A methionine, with an alanine on either side, lies on a strand at the binding site of the target, a META domain-containing protein from an unclassified Methylocystis. The binder has 72 residues. All structures and binding effects described here are predicted by computation, not measured.

Target sequence: MRLFATGAAYALLALFSVTTARAADDSIVGEWRVERLDGAPLVPGSTATMQFAADGRVGGKGSCNRYGSGYTIDGDSISFTGAMATRMACAPALMRQEARFLSVFSGEARWTIDHDTLTLKGETGVIVHAKRSTRG

Starting binder: DIDEVYERVKEFLESFFDEPLDPYKAVAEYEEDGNKVYVFYFRFGGDGKRVIKAVAVEENGQLFLDLFPVEQ

Modelled complex:
């Protein structure tokens, strides 16, 4: 009885499962919800958002007020120009949070994306951590 | 440049109100306590009967808008 089984040609097709690499979107374009400001969570019940458009505009809710700015990207730097916001009064803690958040748009910032988290570090030393919104 | 500021403010407020704005009255520019101040009037509201006064104060390179309805 002579049966030599075929040699194990180990096809090293590593099952590189082509997991959908959803984390590969390095674009800042899209909608972001702020989760932390200077390492602290936002005032409970408050919202701050950023919508970066492909046409070079960013805007959203600062906490109480809406804001808008132009932006341009140069490598890991982002420049904000023409920032403006409404100035309706609200609770003092929200106004302080909003002023701190909006300070990120006062010039240049460094930006990085890690999966669904955007980090902006502004000239004032403000640090914004935001999570990509899946509902546009 | 007041014309550039006007266009930026108009565009921002059109997004804020989600409707077109039309010029209503002459614009002004002046300086108060070292800050540039711009005053614009717009018509809005579909029927053109509502007017908003926008006072834009430039502080630290940013514009802050105080909005005032104007009775007609």
């Amino acid at each position: 009885m002579r049966l030599f089984a075929t040699g194990a040609a180990y096809a090293l097709l590593a099952l590189f499962s082509v997991t959908t690499a959803r984390a590969a979107d390095d674009s800042i374009v899209g909608e972001w919800r702020v989760e932390r400001l200077d390492g602290a969570p936002l005032v409970p019940g408050s919202t701050a958002t950023m919508q970066f458009a492909a046409d070079g505009r960013v805007g959203g809710k600062g906490s109480c007020n809406r804001y808008g700015s132009g932006y341009t990207i140069d490598g890991d730097s982002i420049s904000f120009t023409g920032a403006m916001a409404t100035r309706m009064a609200c609770a003092p803690a929200l106004m302080r949070q909003e002023a701190r958040f909006l300070s990120v748009f006062s010039g240049e910032a460094r930006w990085t994306i890690d999966h669904d988290t955007l980090t902006l570090k502004g000239e004032t030393g403000v640090i914004v951590h935001a999570k990509r919104s899946t509902r546009g | 440049d007041i014309d550039e500021v006007y266009e930026r403010v108009k565009e921002f407020l059109e997004s804020f109100f989600d409707e077109p704005l039309d010029p209503y009255k002459a614009v002004a520019e002046y300086e108060e306590d070292g800050n540039k101040v711009y005053v614009f009037y717009f018509r809005f509201g579909g029927d053109g009967k509502r007017v908003i006064k926008a006072v834009a104060v430039e502080e630290n390179g940013q514009l802050f808008l105080d909005l005032f309805p104007v009775e007609q």

That methionine is the target's M84. The binder's first helix lies over it, while the binder's fourth strand pairs with the backbone of target A83, A85 and R87. All swaps are in the binder.

## Mutant 1: V9I

Predicted affinity for the V9I mutant stays about the same. Valine and isoleucine both rest against target M84 from the first helix, so the extra carbon seems to fit without adding much. The starting design stays.

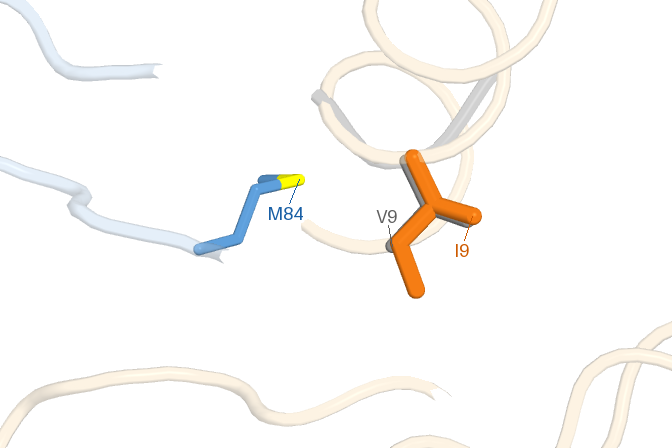
V9I beside target M84, with the old side chain gray, the new one orange and target residues blue. Throughout, dashed lines are the polar contacts of just the one model drawn; the discussion ignores those that don't recur across predictions.

## Mutant 2: E11R+L65F

E11R+L65F is a worse predicted binder than the starting design. Binder E11 forms a salt bridge with target R57, and L65 makes backbone hydrogen bonds to target A85 and R87. The mutant cannot be placed reliably. Charge repulsion or the bulkier ring could be responsible.

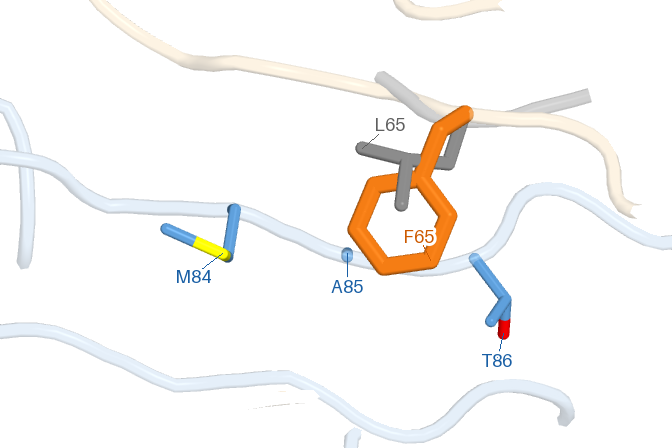
L65F with target M84, A85 and T86.

## Mutant 3: F16Y

Modelled binding after F16Y remains comparable. Either ring leans on target R66 and T86, and the hydroxyl brings no new contact. The swap is not kept.

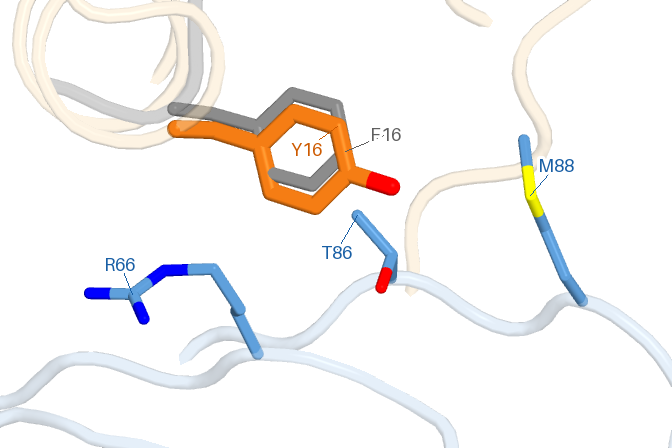
F16Y with target R66, T86 and M88.

## Mutant 4: F12V

Predicted binding under F12V is severely impaired. The phenylalanine covers a broad target patch made of R66, Y67, G68, M84, A85 and T86. Valine is probably too short to span it, and the mutant has no dependable docked position.

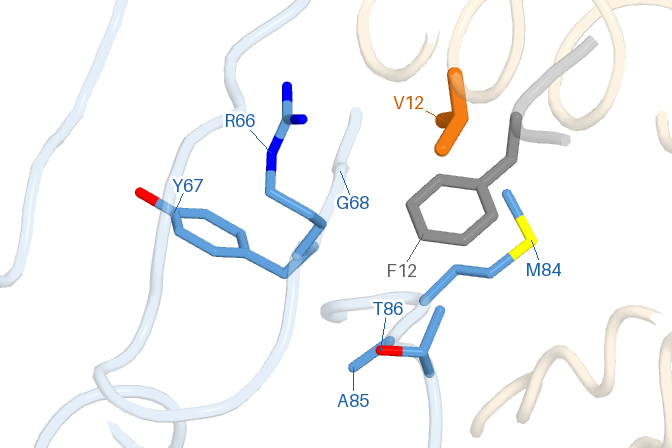
F12V with target R66 to G68 and M84 to T86.

## Mutant 5: F12Y+F16D

F12Y+F16D greatly loosens computed binding. Both original rings lie against target R66 and T86; one now gains a hydroxyl and the other gives way to a small acid. Added polarity may be the problem, but the modelled complex is too uncertain to show which swap matters.

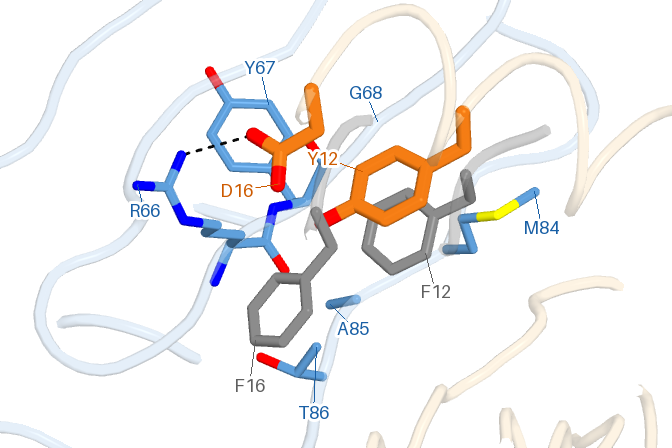
F12Y+F16D with target R66 to G68 and M84 to T86.

## Mutant 6: L65S

The L65S mutant's affinity is estimated to be far below that of the starting design, and its placement is uncertain. Serine could in principle make the same backbone bonds to target A85 and R87, so the leucine side chain may help hold this binder strand in position.

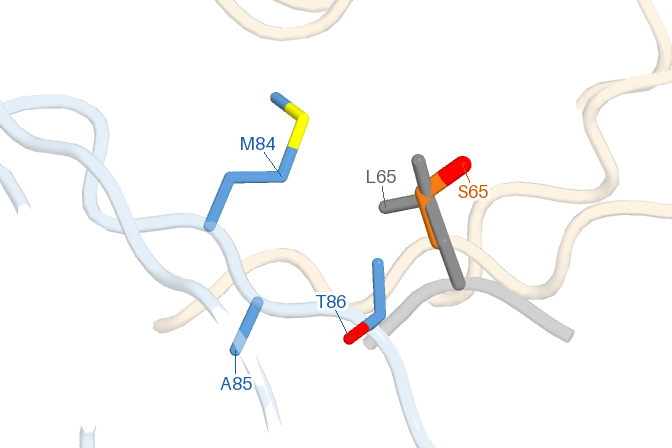
L65S with target M84, A85 and T86.

## Mutant 7: F12L+F64V

Predicted affinity for F12L+F64V goes down. The swaps shrink both the ring over the target's G68 patch and the ring against target A85 and R87. Lost nonpolar surface is a plausible cause, though no reliable complex emerges and the two effects cannot be separated.

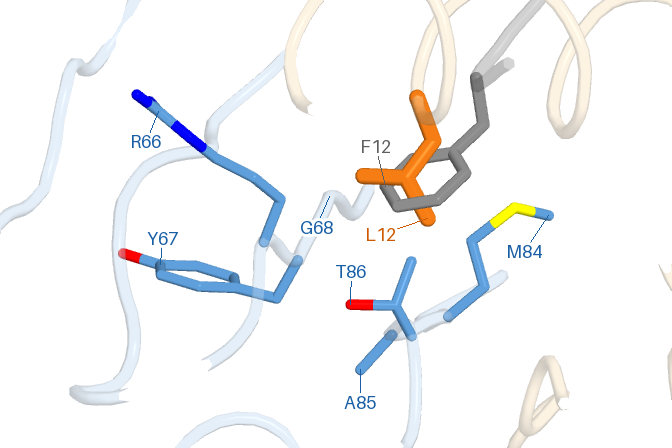
F12L with target R66 to G68 and M84 to T86.

## Mutant 8: Q62I

Q62I is a far better predicted binder than the starting design. Glutamine touches target A83 and hydrogen-bonds to the backbone of target L102. Isoleucine gives up that bond and nestles against A83, M84 and L102, a nonpolar cluster that seems to reward a hydrophobic side chain. This is now the best design so far, and later mutants carry I62.

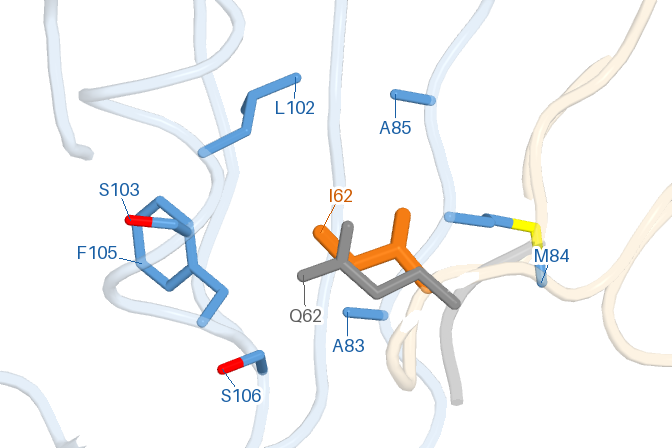
Q62I with target A83 to A85, L102, S103, F105 and S106.

## Mutant 9: E11M

Modelled binding after E11M remains comparable to the best design so far. The salt bridge to target R57 disappears and methionine only grazes the arginine, which suggests that this charge pair contributes little. E11 stays.

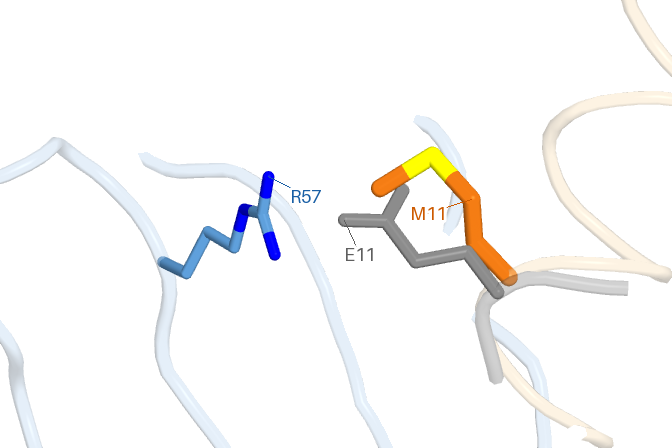
E11M with target R57.

## Mutant 10: E59D

Predicted binding under E59D is preserved. Glutamate on the binder's third strand forms a salt bridge with target R87, whereas the shorter aspartate makes no lasting contact. Binder D66 also pairs with R87 and may cushion the loss. E59 stays.

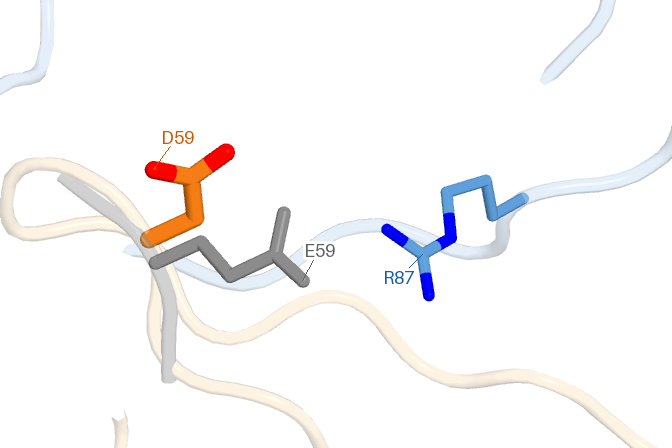
E59D with target R87.

## Mutant 11: V9I+E59W

Added to the best design so far, V9I+E59W loosens computed binding. I9 still meets target M84, while W59 loses the salt bridge to R87 and finds no stable partner. V9I alone was neutral in the starting design, so tryptophan is the likelier cause. The contacts do not explain the drop, since E59D shed the same bridge at little cost.

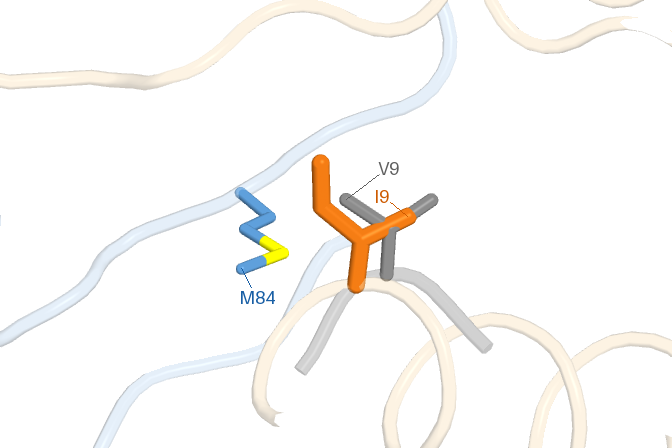
V9I with target M84.

## Mutant 12: F12V

With I62 now present, the F12V mutant's affinity is estimated to be lower than that of the best design so far. Of the patch that phenylalanine covers, valine reaches only target M84. The binder shifts and its F16 picks up target Y67, which apparently does not make up the loss.

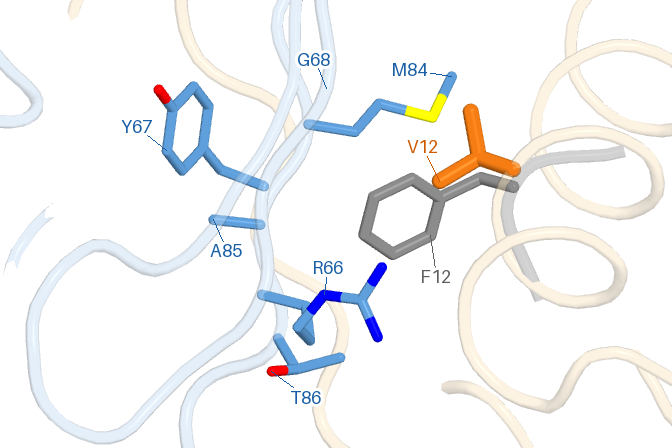
F12V in the I62 binder, with target R66 to G68 and M84 to T86.

## Mutant 13: E11G+F12K

Predicted affinity for E11G+F12K falls sharply. Glycine drops the salt bridge to target R57, lysine retains only M84, and binder F16 again reaches target Y67. Replacing the ring with a positive charge near target R66 is probably costly, but glycine may also weaken the helix.

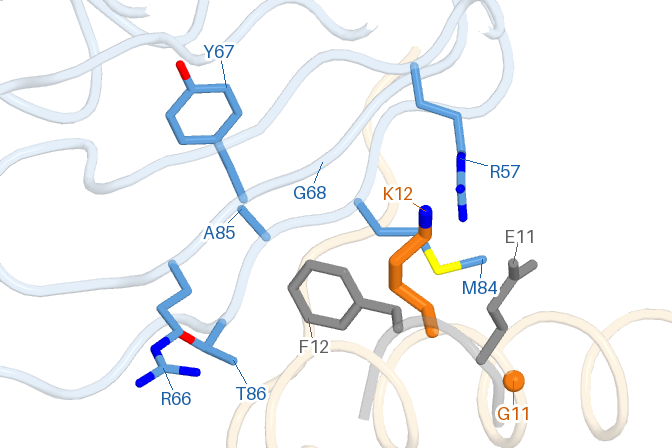
E11G+F12K with target R57, R66 to G68 and M84 to T86.

## Mutant 14: E11Q

E11Q is about as good a predicted binder as the best design so far. Glutamine keeps the shape of glutamate without its charge and lets go of target R57. As with E11M, the bridge looks dispensable. The swap is not adopted.

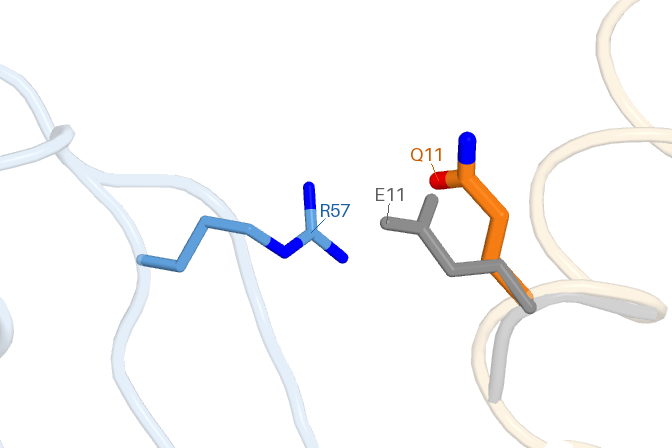
E11Q with target R57.

## Mutant 15: Q72N

Modelled binding after Q72N is essentially unchanged. This is the binder's last residue, and neither amide makes sustained contact with the target. Q72 stays.

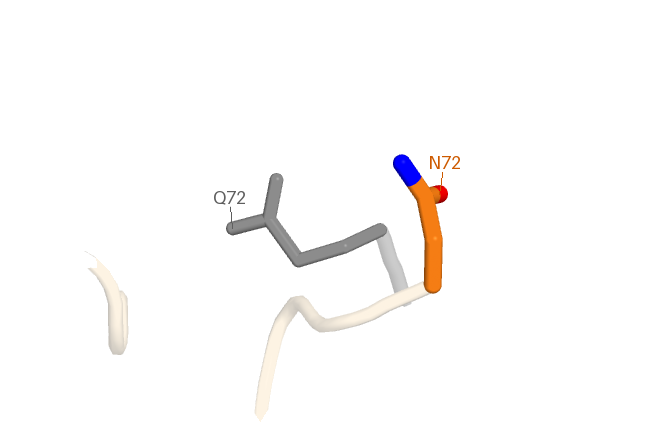
Q72N, with no target residue near enough to draw.

## Mutant 16: L63A

Predicted binding under L63A is strongly impaired. Alanine keeps the backbone hydrogen bonds to target A83 and A85 and still touches M84, so the contacts alone do not explain the result. Leucine may bury more of the methionine or brace the binder's own fold.

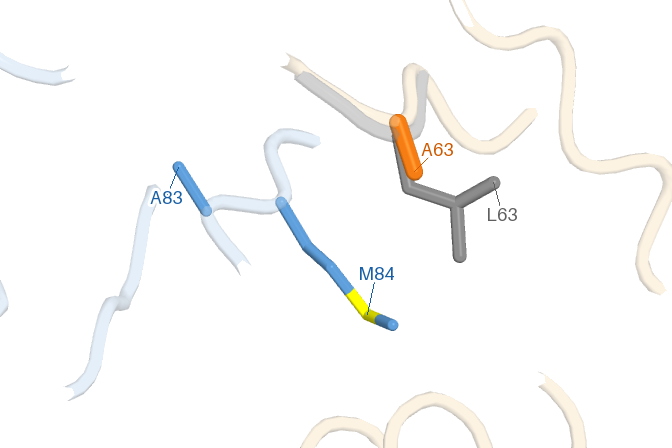
L63A with target A83 and M84.

## Mutant 17: F12Y

F12Y on its own greatly loosens computed binding. Tyrosine gains a hydrogen bond to the backbone of target R66 and still meets Y67 and M84, but it loses G68, A85 and T86. The hydroxyl seems to keep the ring from settling across the patch.

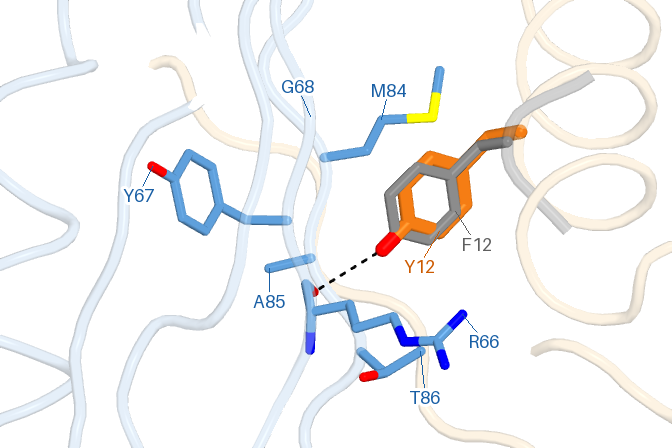
F12Y with target R66 to G68 and M84 to T86.

## Mutant 18: F16Y+V57E

The affinity of F16Y+V57E is estimated to be higher than that of the best design so far. Y16 keeps the ring's contacts with target R66 and T86. On the binder's third strand, V57 only brushes target R87, whereas E57 forms a salt bridge with it. F16Y alone was neutral in the starting design, which points to the new charge pair, though V57E is never tested alone. Both swaps are carried forward.

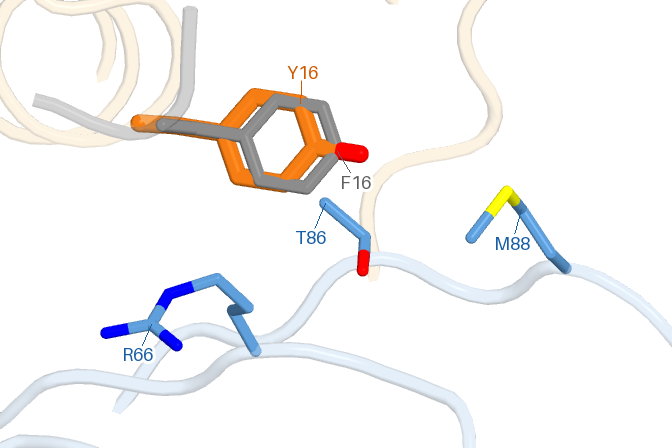
F16Y with target R66, T86 and M88.

## Mutant 19: Y6Q

Predicted affinity for Y6Q stays about the same. Position 6 is in the binder's first helix, but neither tyrosine nor glutamine holds a contact with the target. Y6 stays.

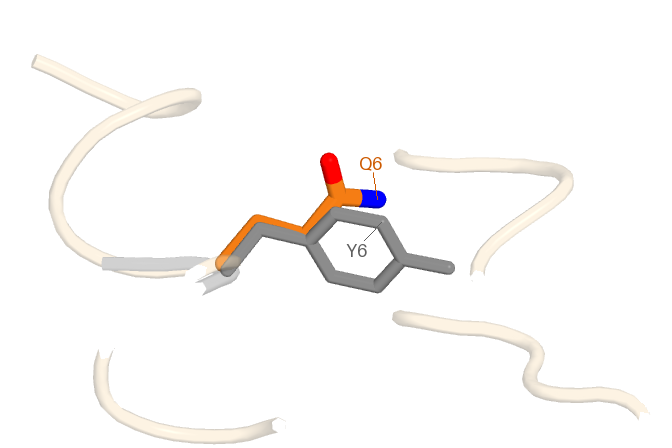
Y6Q, with no target residue near enough to draw.

## The final design

The best design overall is mutant 18, which carries F16Y+V57E+Q62I. It is predicted to bind far better than the starting design, and its interface is modelled with confidence.

Final binder: DIDEVYERVKEFLESYFDEPLDPYKAVAEYEEDGNKVYVFYFRFGGDGKRVIKAVAEEENGILFLDLFPVEQ

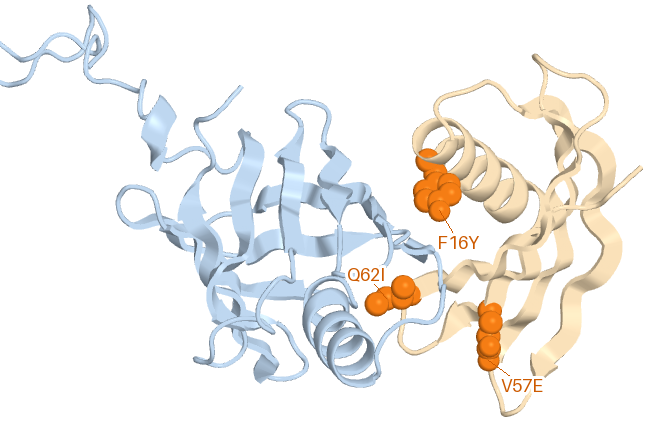
The whole final complex, with the target pale blue, the binder pale orange and the side chains that differ from the start as orange spheres.

## What the target wants

The predictions favor a binder strand paired with the backbone of target A83, A85 and R87, with nonpolar side chains gathered around target M84. Binder position 62 does best with hydrophobic isoleucine against target A83, M84 and L102. Positions 63 and 65 favor leucine over the small replacements tried, even though their hydrogen bonds come from the backbone. Binder F64 lies against target A85 and R87, but its own contribution is not isolated.

On the helix, the predictions favor phenylalanine at binder position 12, spread across the target's R66 to G68 and M84 to T86. Position 16 accepts phenylalanine or tyrosine, and position 9 valine or isoleucine. Acidic binder residues E57, E59 and D66 surround target R87 in the final model, although the bridge from E59 looks expendable, as does the one from binder E11 to target R57.

The predictions argue against shrinking F12, L63 or L65, against even an added hydroxyl at position 12, and, less firmly, against tryptophan at position 59.